The target is a DUF433 domain-containing protein.

Target sequence: MAEDLLALVVADPTVGHGQACIRGTRVPVSVVLDCLADGMSDGEIIAEYPSLTVSGIRAAAAYGARLAREDLVPLRTAP

Starting nanobody, numbered sequentially along the chain: EVQLLESGGGEVQPGGSLRLSCAASGFTLSRYQMHWYRQAPGKQREWVSTIGDDGIALYAESVKGRFTISRDNAKNTLYLQMSSLRAEDTAVYYCARRGDEDEPIAVWGQGTLVTVKP

In silico complex, binder last:
């Protein structure tokens, strides 16, 4: 479940120096996590970033949890 | 070629109900995240509701419990069932299809006017 969500996190070479982004959106994981930290609901986040999906928001959270555990998870190129 | 056409708008009394339709052509609606937006006179367009390709529905706080987004895949049509309507719901309502990183909304409809009498 969390592993399947991580497939939605990709390195986007057009964002910063290859920041982790939600696949298909160019929205950095950090931006989504900041929104969650500000208390925004999934709907409020999608209102701001209409290309995001609920799964994409969950993927950002899953990625942050992996980093917090200090797991090394190589990012993949989007298919 | 890809088009969205809204219908079902009209005048309604406070507390009343309307169902808006959004007919999609040129693509399979169920494969895309779809949105409803609205724009009141003199105001910025605001997000109302979203339904994902997985069927998960999300709503703006101002419409939760009163509006229901749905779709009929056989008719390739998106719906917004509105109930307990209030004067502040008066707006032109637009359906929209999720886009990509370059265009977060790929396609907009032309809009349908909903007027809730004061």
């Amino acid at each position: 479940m969390a592993e399947d969500l991580l497939a939605l996190v990709v390195a986007d070479p057009t964002v910063g120096h290859g920041q982790a982004c939600i696949r298909g959106t160019r929205v950095p994981v950090s931006v989504v996590l900041d929104c969650l930290a500000d208390g925004m609901s999934d709907g409020e986040i999608i209102a701001e970033y209409p290309s995001l999906t609920v799964s994409g928001i969950r993927a950002a959270a899953a990625y942050g949890a992996r980093l917090a555990r200090e797991d090394l998870v190589p990012l993949r190129t989007a298919p | 070629e890809v088009q969205l056409l809204e219908s079902g708008g009209g005048e309604v009394q406070p507390g009343g109900s309307l169902r808006l339709s959004c007919a999609a052509s040129g693509f399979t609606l169920s494969r895309y995240q779809m949105h409803w937006y609205r724009q009141a006179p003199g105001k910025q367009r605001e997000w109302v509701s979203t339904i994902g390709d997985d069927g998960i529905a999300l709503y703006a706080e101002s419409v939760k419990g009163r509006f229901t987004i749905s779709r009929d895949n056989a008719k390739n049509t998106l719906y917004l069932q509105m109930s307990s309507l209030r004067a502040e719901d008066t707006a032109v309502y637009y359906c929209a299809r999720r886009g990509d990183e370059d265009e977060p909304i790929a396609v907009w409809g032309q809009g349908t006017l909903v007027t809730v009498k004061p």

All structures and outcomes here come from computational prediction, and none is measured.

The first candidate makes the change D100Y in the nanobody's CDR3 loop, where the aspartate only grazes target G24 and S51. Introduced into this binder, D100Y is a predicted setback for binding. The candidate cannot be placed reliably on the target, and such faint original contacts do not explain why. The starting design stays.

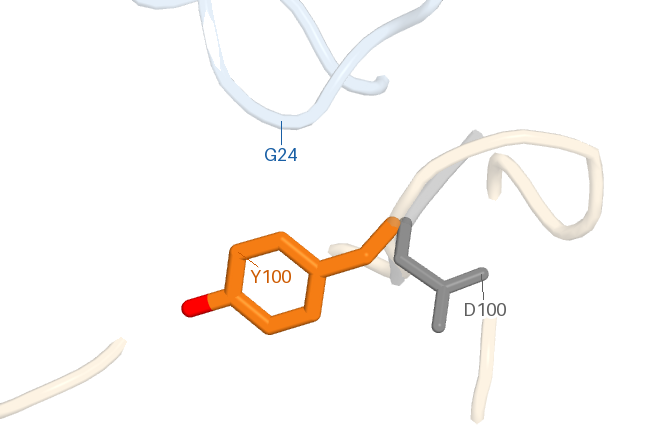
D100Y beside target G24, with the old side chain in gray, the new one in orange and the target in blue. In every panel, a dashed line is a polar contact in that particular model; the text follows the consensus of the predictions, so the two can differ.

D100S puts a small serine in the same spot, at the edge of target G24 and S51. This change is predicted to be detrimental to binding and is set aside. Again the binding arrangement is uncertain, leaving the cause open.

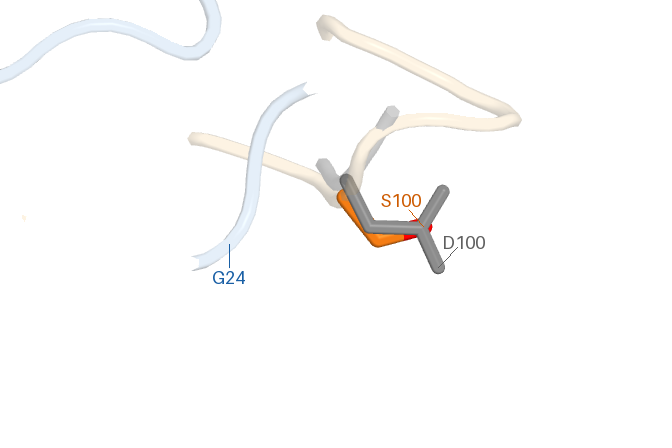
D100S beside target G24.

Further along CDR3, D102W replaces an aspartate that forms a salt bridge with target R26. When it is applied, predicted contact with the target weakens greatly, so D102 stays. No dependable complex emerges, probably because tryptophan has no negative charge to pair with the arginine.

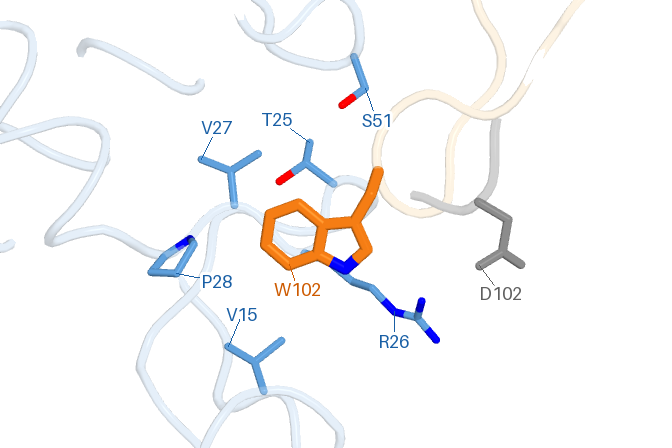
D102W, overlaid on the earlier design's pose, near target T25, R26 and V27.

R98H alters a CDR3 arginine that hydrogen-bonds to the backbone of target S51 and rests against S51 and T53. The change is an expected setback and is dropped. The candidate has no clear placement; perhaps the rigid histidine ring fits poorly against this stretch of target backbone.

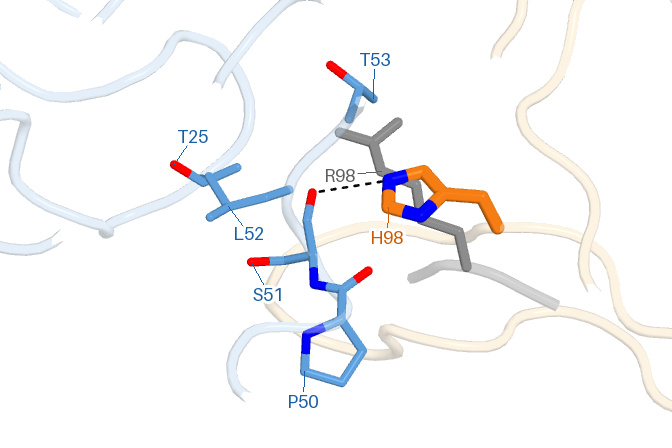
R98H near target P50, S51 and T53.

The next candidate combines E101Q and P104L in CDR3. Binder E101 shares a backbone-to-backbone hydrogen bond with target G24 and lies along G24, T25 and R26, while binder P104 sits against target P50. The pair is predicted to be highly detrimental and is not kept. With no trustworthy structure, neither change can be singled out.

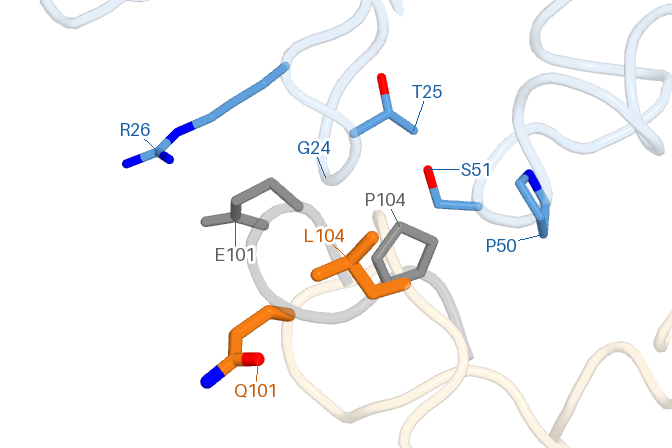
E101Q and P104L, overlaid on the earlier design's pose, near target G24, R26 and P50.

R98S shortens the arginine that meets target S51 and T53. When it is applied, binding should persist about unchanged, and the starting design remains the best so far. Binder S98 and Q33, in CDR1, each gain a hydrogen bond to the backbone of target P50, which may offset the arginine's lost contacts.

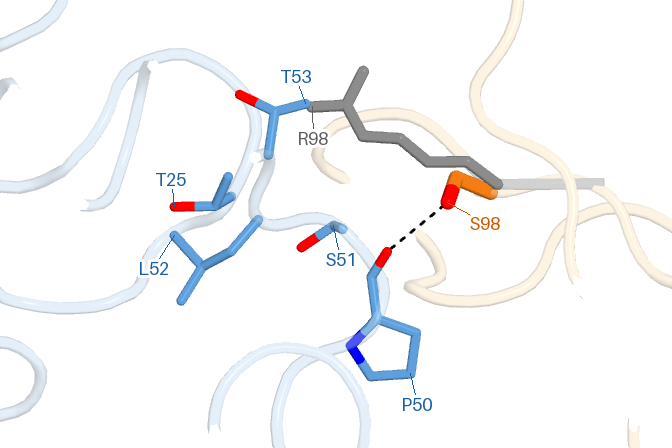
R98S near target P50, S51 and T53.

In CDR2, D54E and I56Y replace two residues with no steady target contact. Introduced together, they are a predicted improvement, and both enter the best design so far. Binder Y56 rests on target V54 and hydrogen-bonds to its backbone, while binder E54 just brushes target S55. The pair seems to extend the interface onto this helix, though neither change is tested alone here.

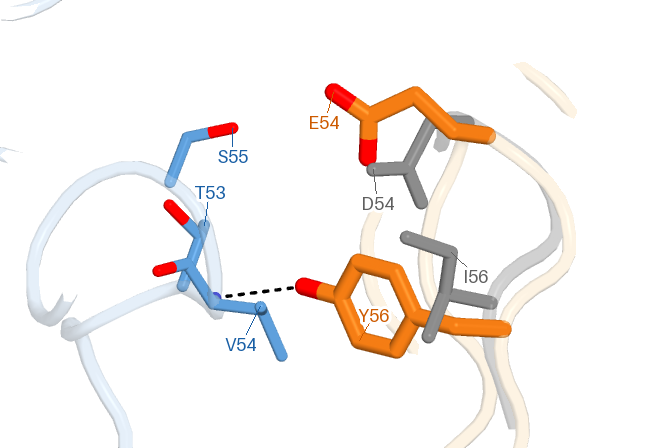
D54E and I56Y near target T53, V54 and S55.

On this new background, D100Y replaces the aspartate that skims target G24 and S51. Here it is predicted to be beneficial and is carried forward. Binder Y100 settles against target G24, although binder E101 loses its packing with target T25. Glycine leaves backbone exposed for a ring to cover. Since the same change fares worse in the starting design, the benefit may depend on the CDR2 changes steadying the complex.

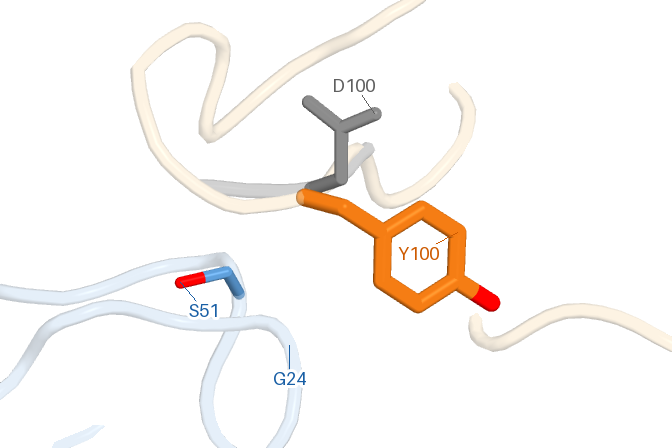
D100Y near target G24 and S51.

Q33T shortens the CDR1 glutamine, which now hydrogen-bonds to the backbone of target P50 and L52 and leans on T53. When it is applied, contact with the target should weaken sharply, so Q33 stays. The candidate finds no convincing placement. Threonine is also polar, but is probably too short to reach the same backbone groups.

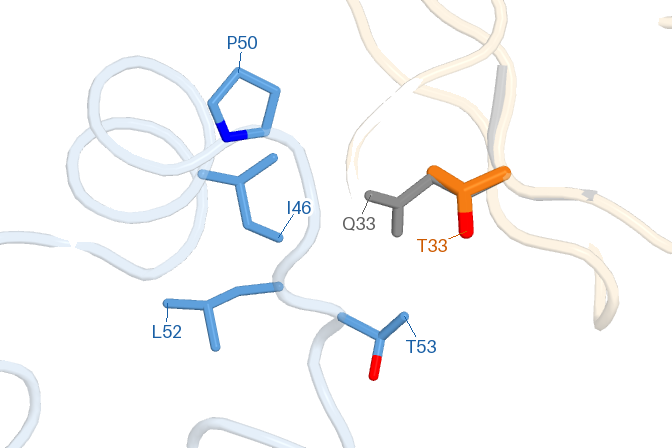
Q33T, overlaid on the earlier design's pose, near target P50, L52 and T53.

E101Y replaces a glutamate that bonds backbone to backbone with target G24, touches G24 and R26, and now forms a salt bridge with R26. The change is a predicted improvement and joins the best design so far. Binder Y101 keeps the backbone bond, adds a hydrogen bond to the backbone of target G24, and spreads across target G24, T25, R26 and P79. This broader fit apparently outweighs the lost salt bridge, perhaps because binder D102 still pairs with target R26.

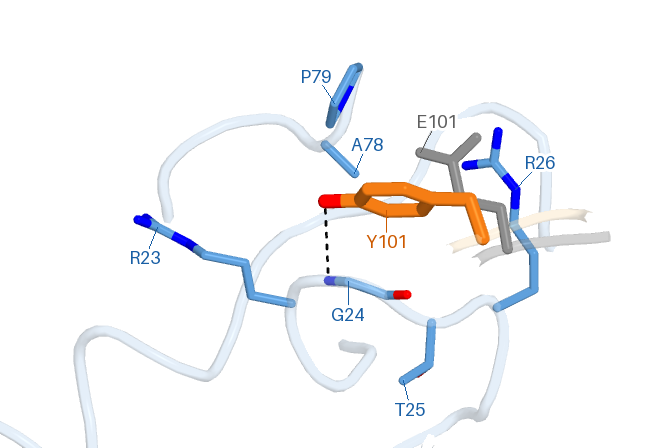
E101Y near target G24, T25, R26 and P79.

D102S exchanges that partner of target R26 for a small, neutral side chain. It is predicted to be strongly detrimental and is discarded. The complex is no longer well defined, suggesting that a hydroxyl cannot stand in for the charge.

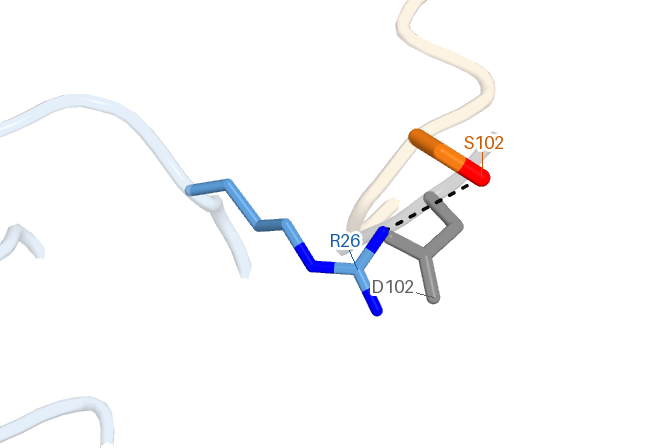
D102S beside target R26.

Y101L and P104I together replace the tyrosine covering target G24 to R26 and P79, and the proline against target P50. With both applied, binding should weaken greatly, so neither is kept. No reliable structure results. Losing the aromatic ring, the proline's restraint on the loop, or both could be responsible.

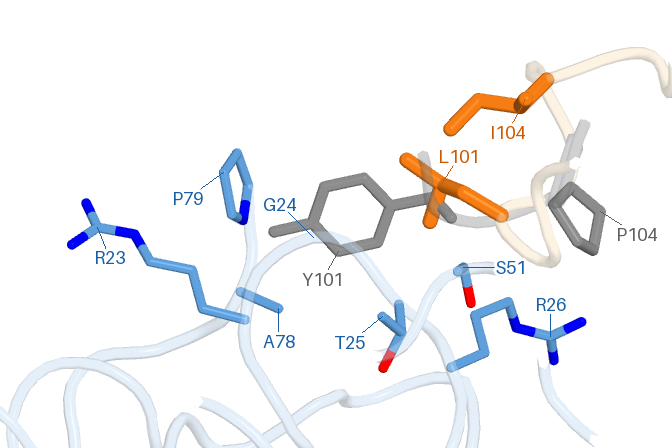
Y101L and P104I near target G24, R26, S51 and P79.

R98S is now made in the best design so far, where the arginine still meets target S51 and T53. This time it is a predicted setback, and R98 stays. Serine again bonds to the backbone of target P50, but binder H35 loses its own hydrogen bond there and binder Y100 comes away from target G24. Those indirect losses may explain why a previously neutral change now has a cost.

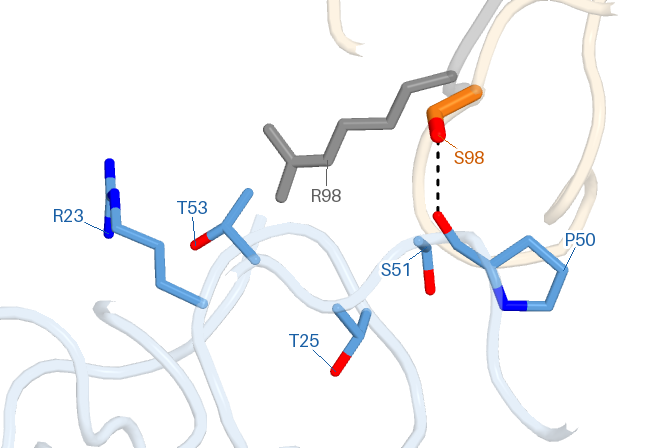
R98S near target T25, P50, S51 and T53.

Another candidate pairs Y101A with P104D, removing the ring over target G24 to R26 and P79 along with the proline beside target P50. The pair is predicted to be very detrimental and is dropped. Binder D104 still touches target P50, while binder A101 retains only the backbone bond to target G24. Lost packing is a plausible cause, but the aspartate may contribute too.

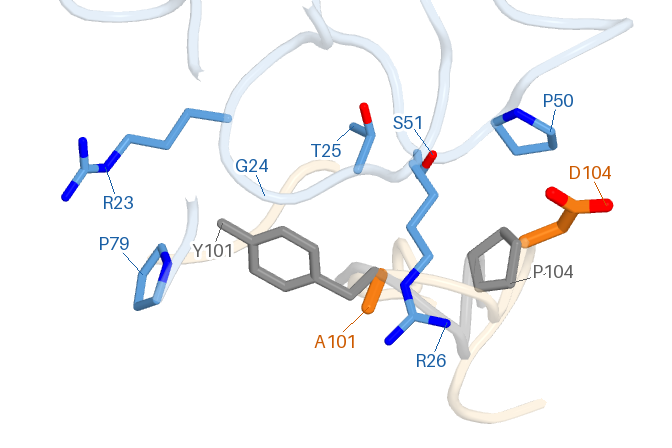
Y101A and P104D near target G24, R26, P50 and P79.

Y101S changes only the tyrosine spanning target G24 to R26 and P79. When it is applied, contact with the target should weaken severely, so Y101 stays. Serine preserves the backbone bond to target G24 but packs only against R26. With binder P104 intact, this points to the tyrosine side chain itself as important.

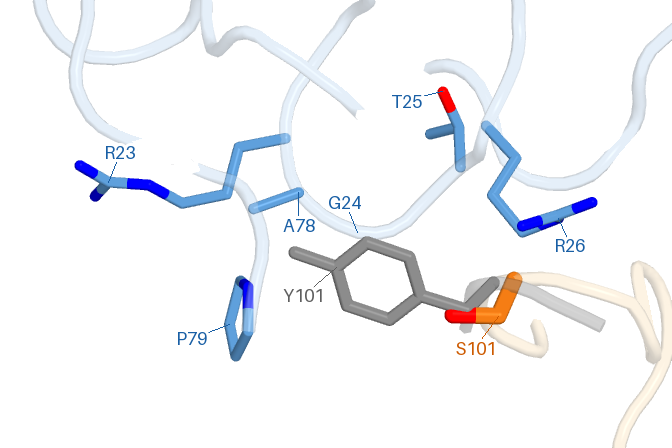
Y101S near target G24, T25, R26 and P79.

D102I puts a branched hydrophobic residue in place of the aspartate paired with target R26. It is a large predicted setback and is not kept. Like tryptophan and serine here, isoleucine leaves the placement unresolved. These side chains differ widely in size and polarity, so the missing negative charge is the likeliest common cause.

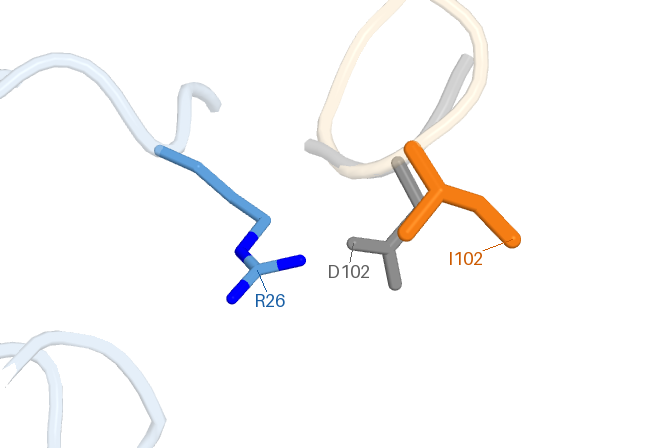
D102I beside target R26.

Y56N replaces the CDR2 tyrosine that lies on target V54 and bonds to its backbone. The change is predicted to be highly detrimental, and Y56 stays. No credible complex forms even though binder E54 remains, suggesting that asparagine lacks the reach and packing surface the tyrosine supplies.

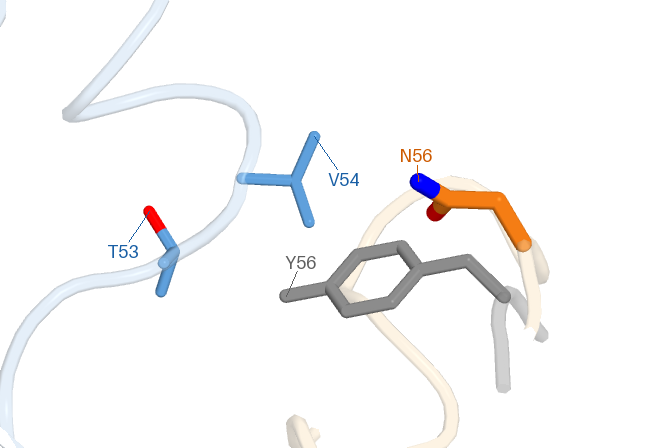
Y56N near target T53 and V54.

The best design overall carries D54E, I56Y, D100Y and E101Y. It is predicted to bind far better than the starting nanobody, with moderate confidence in the modelled interface.

Final sequence: EVQLLESGGGEVQPGGSLRLSCAASGFTLSRYQMHWYRQAPGKQREWVSTIGDEGYALYAESVKGRFTISRDNAKNTLYLQMSSLRAEDTAVYYCARRGYYDEPIAVWGQGTLVTVKP

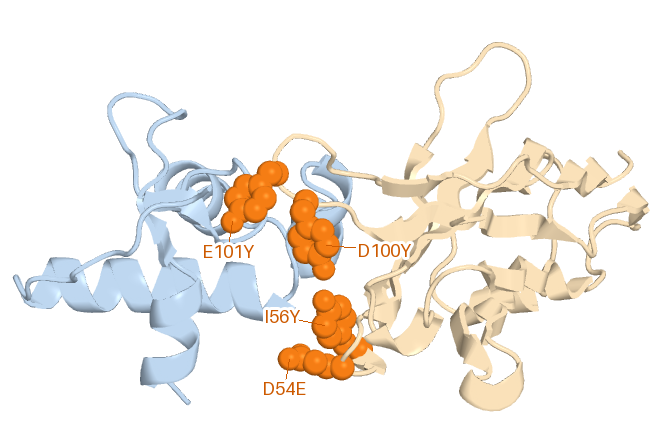
The whole final complex, with the target in pale blue, the binder in pale orange and side chains that differ from the start as orange spheres.

The predictions favor a binder that pairs with target R26, hydrogen-bonds to exposed target backbone and covers nearby surface with aromatic rings. On the nanobody, that means a negative charge at D102, a tyrosine at 101 across target G24 to R26 and P79, and a tyrosine at 56 against target V54. Tyrosine at binder position 100 is favored only with the CDR2 changes present.

Along target P50 to T53, the predictions favor the long polar side chains of binder Q33 and R98, with binder H35, P104 and I105 gathered around target P50. Binder W47 and L58 cover the target helix at D42, G43 and A47. Binder H35, W47, L58 and I105 are never varied, and P104 changes only alongside position 101, so their individual importance is less certain. The changes to avoid are neutralizing D102, shrinking Y56 or Y101, shortening Q33 and, in the best design, trading R98 for serine.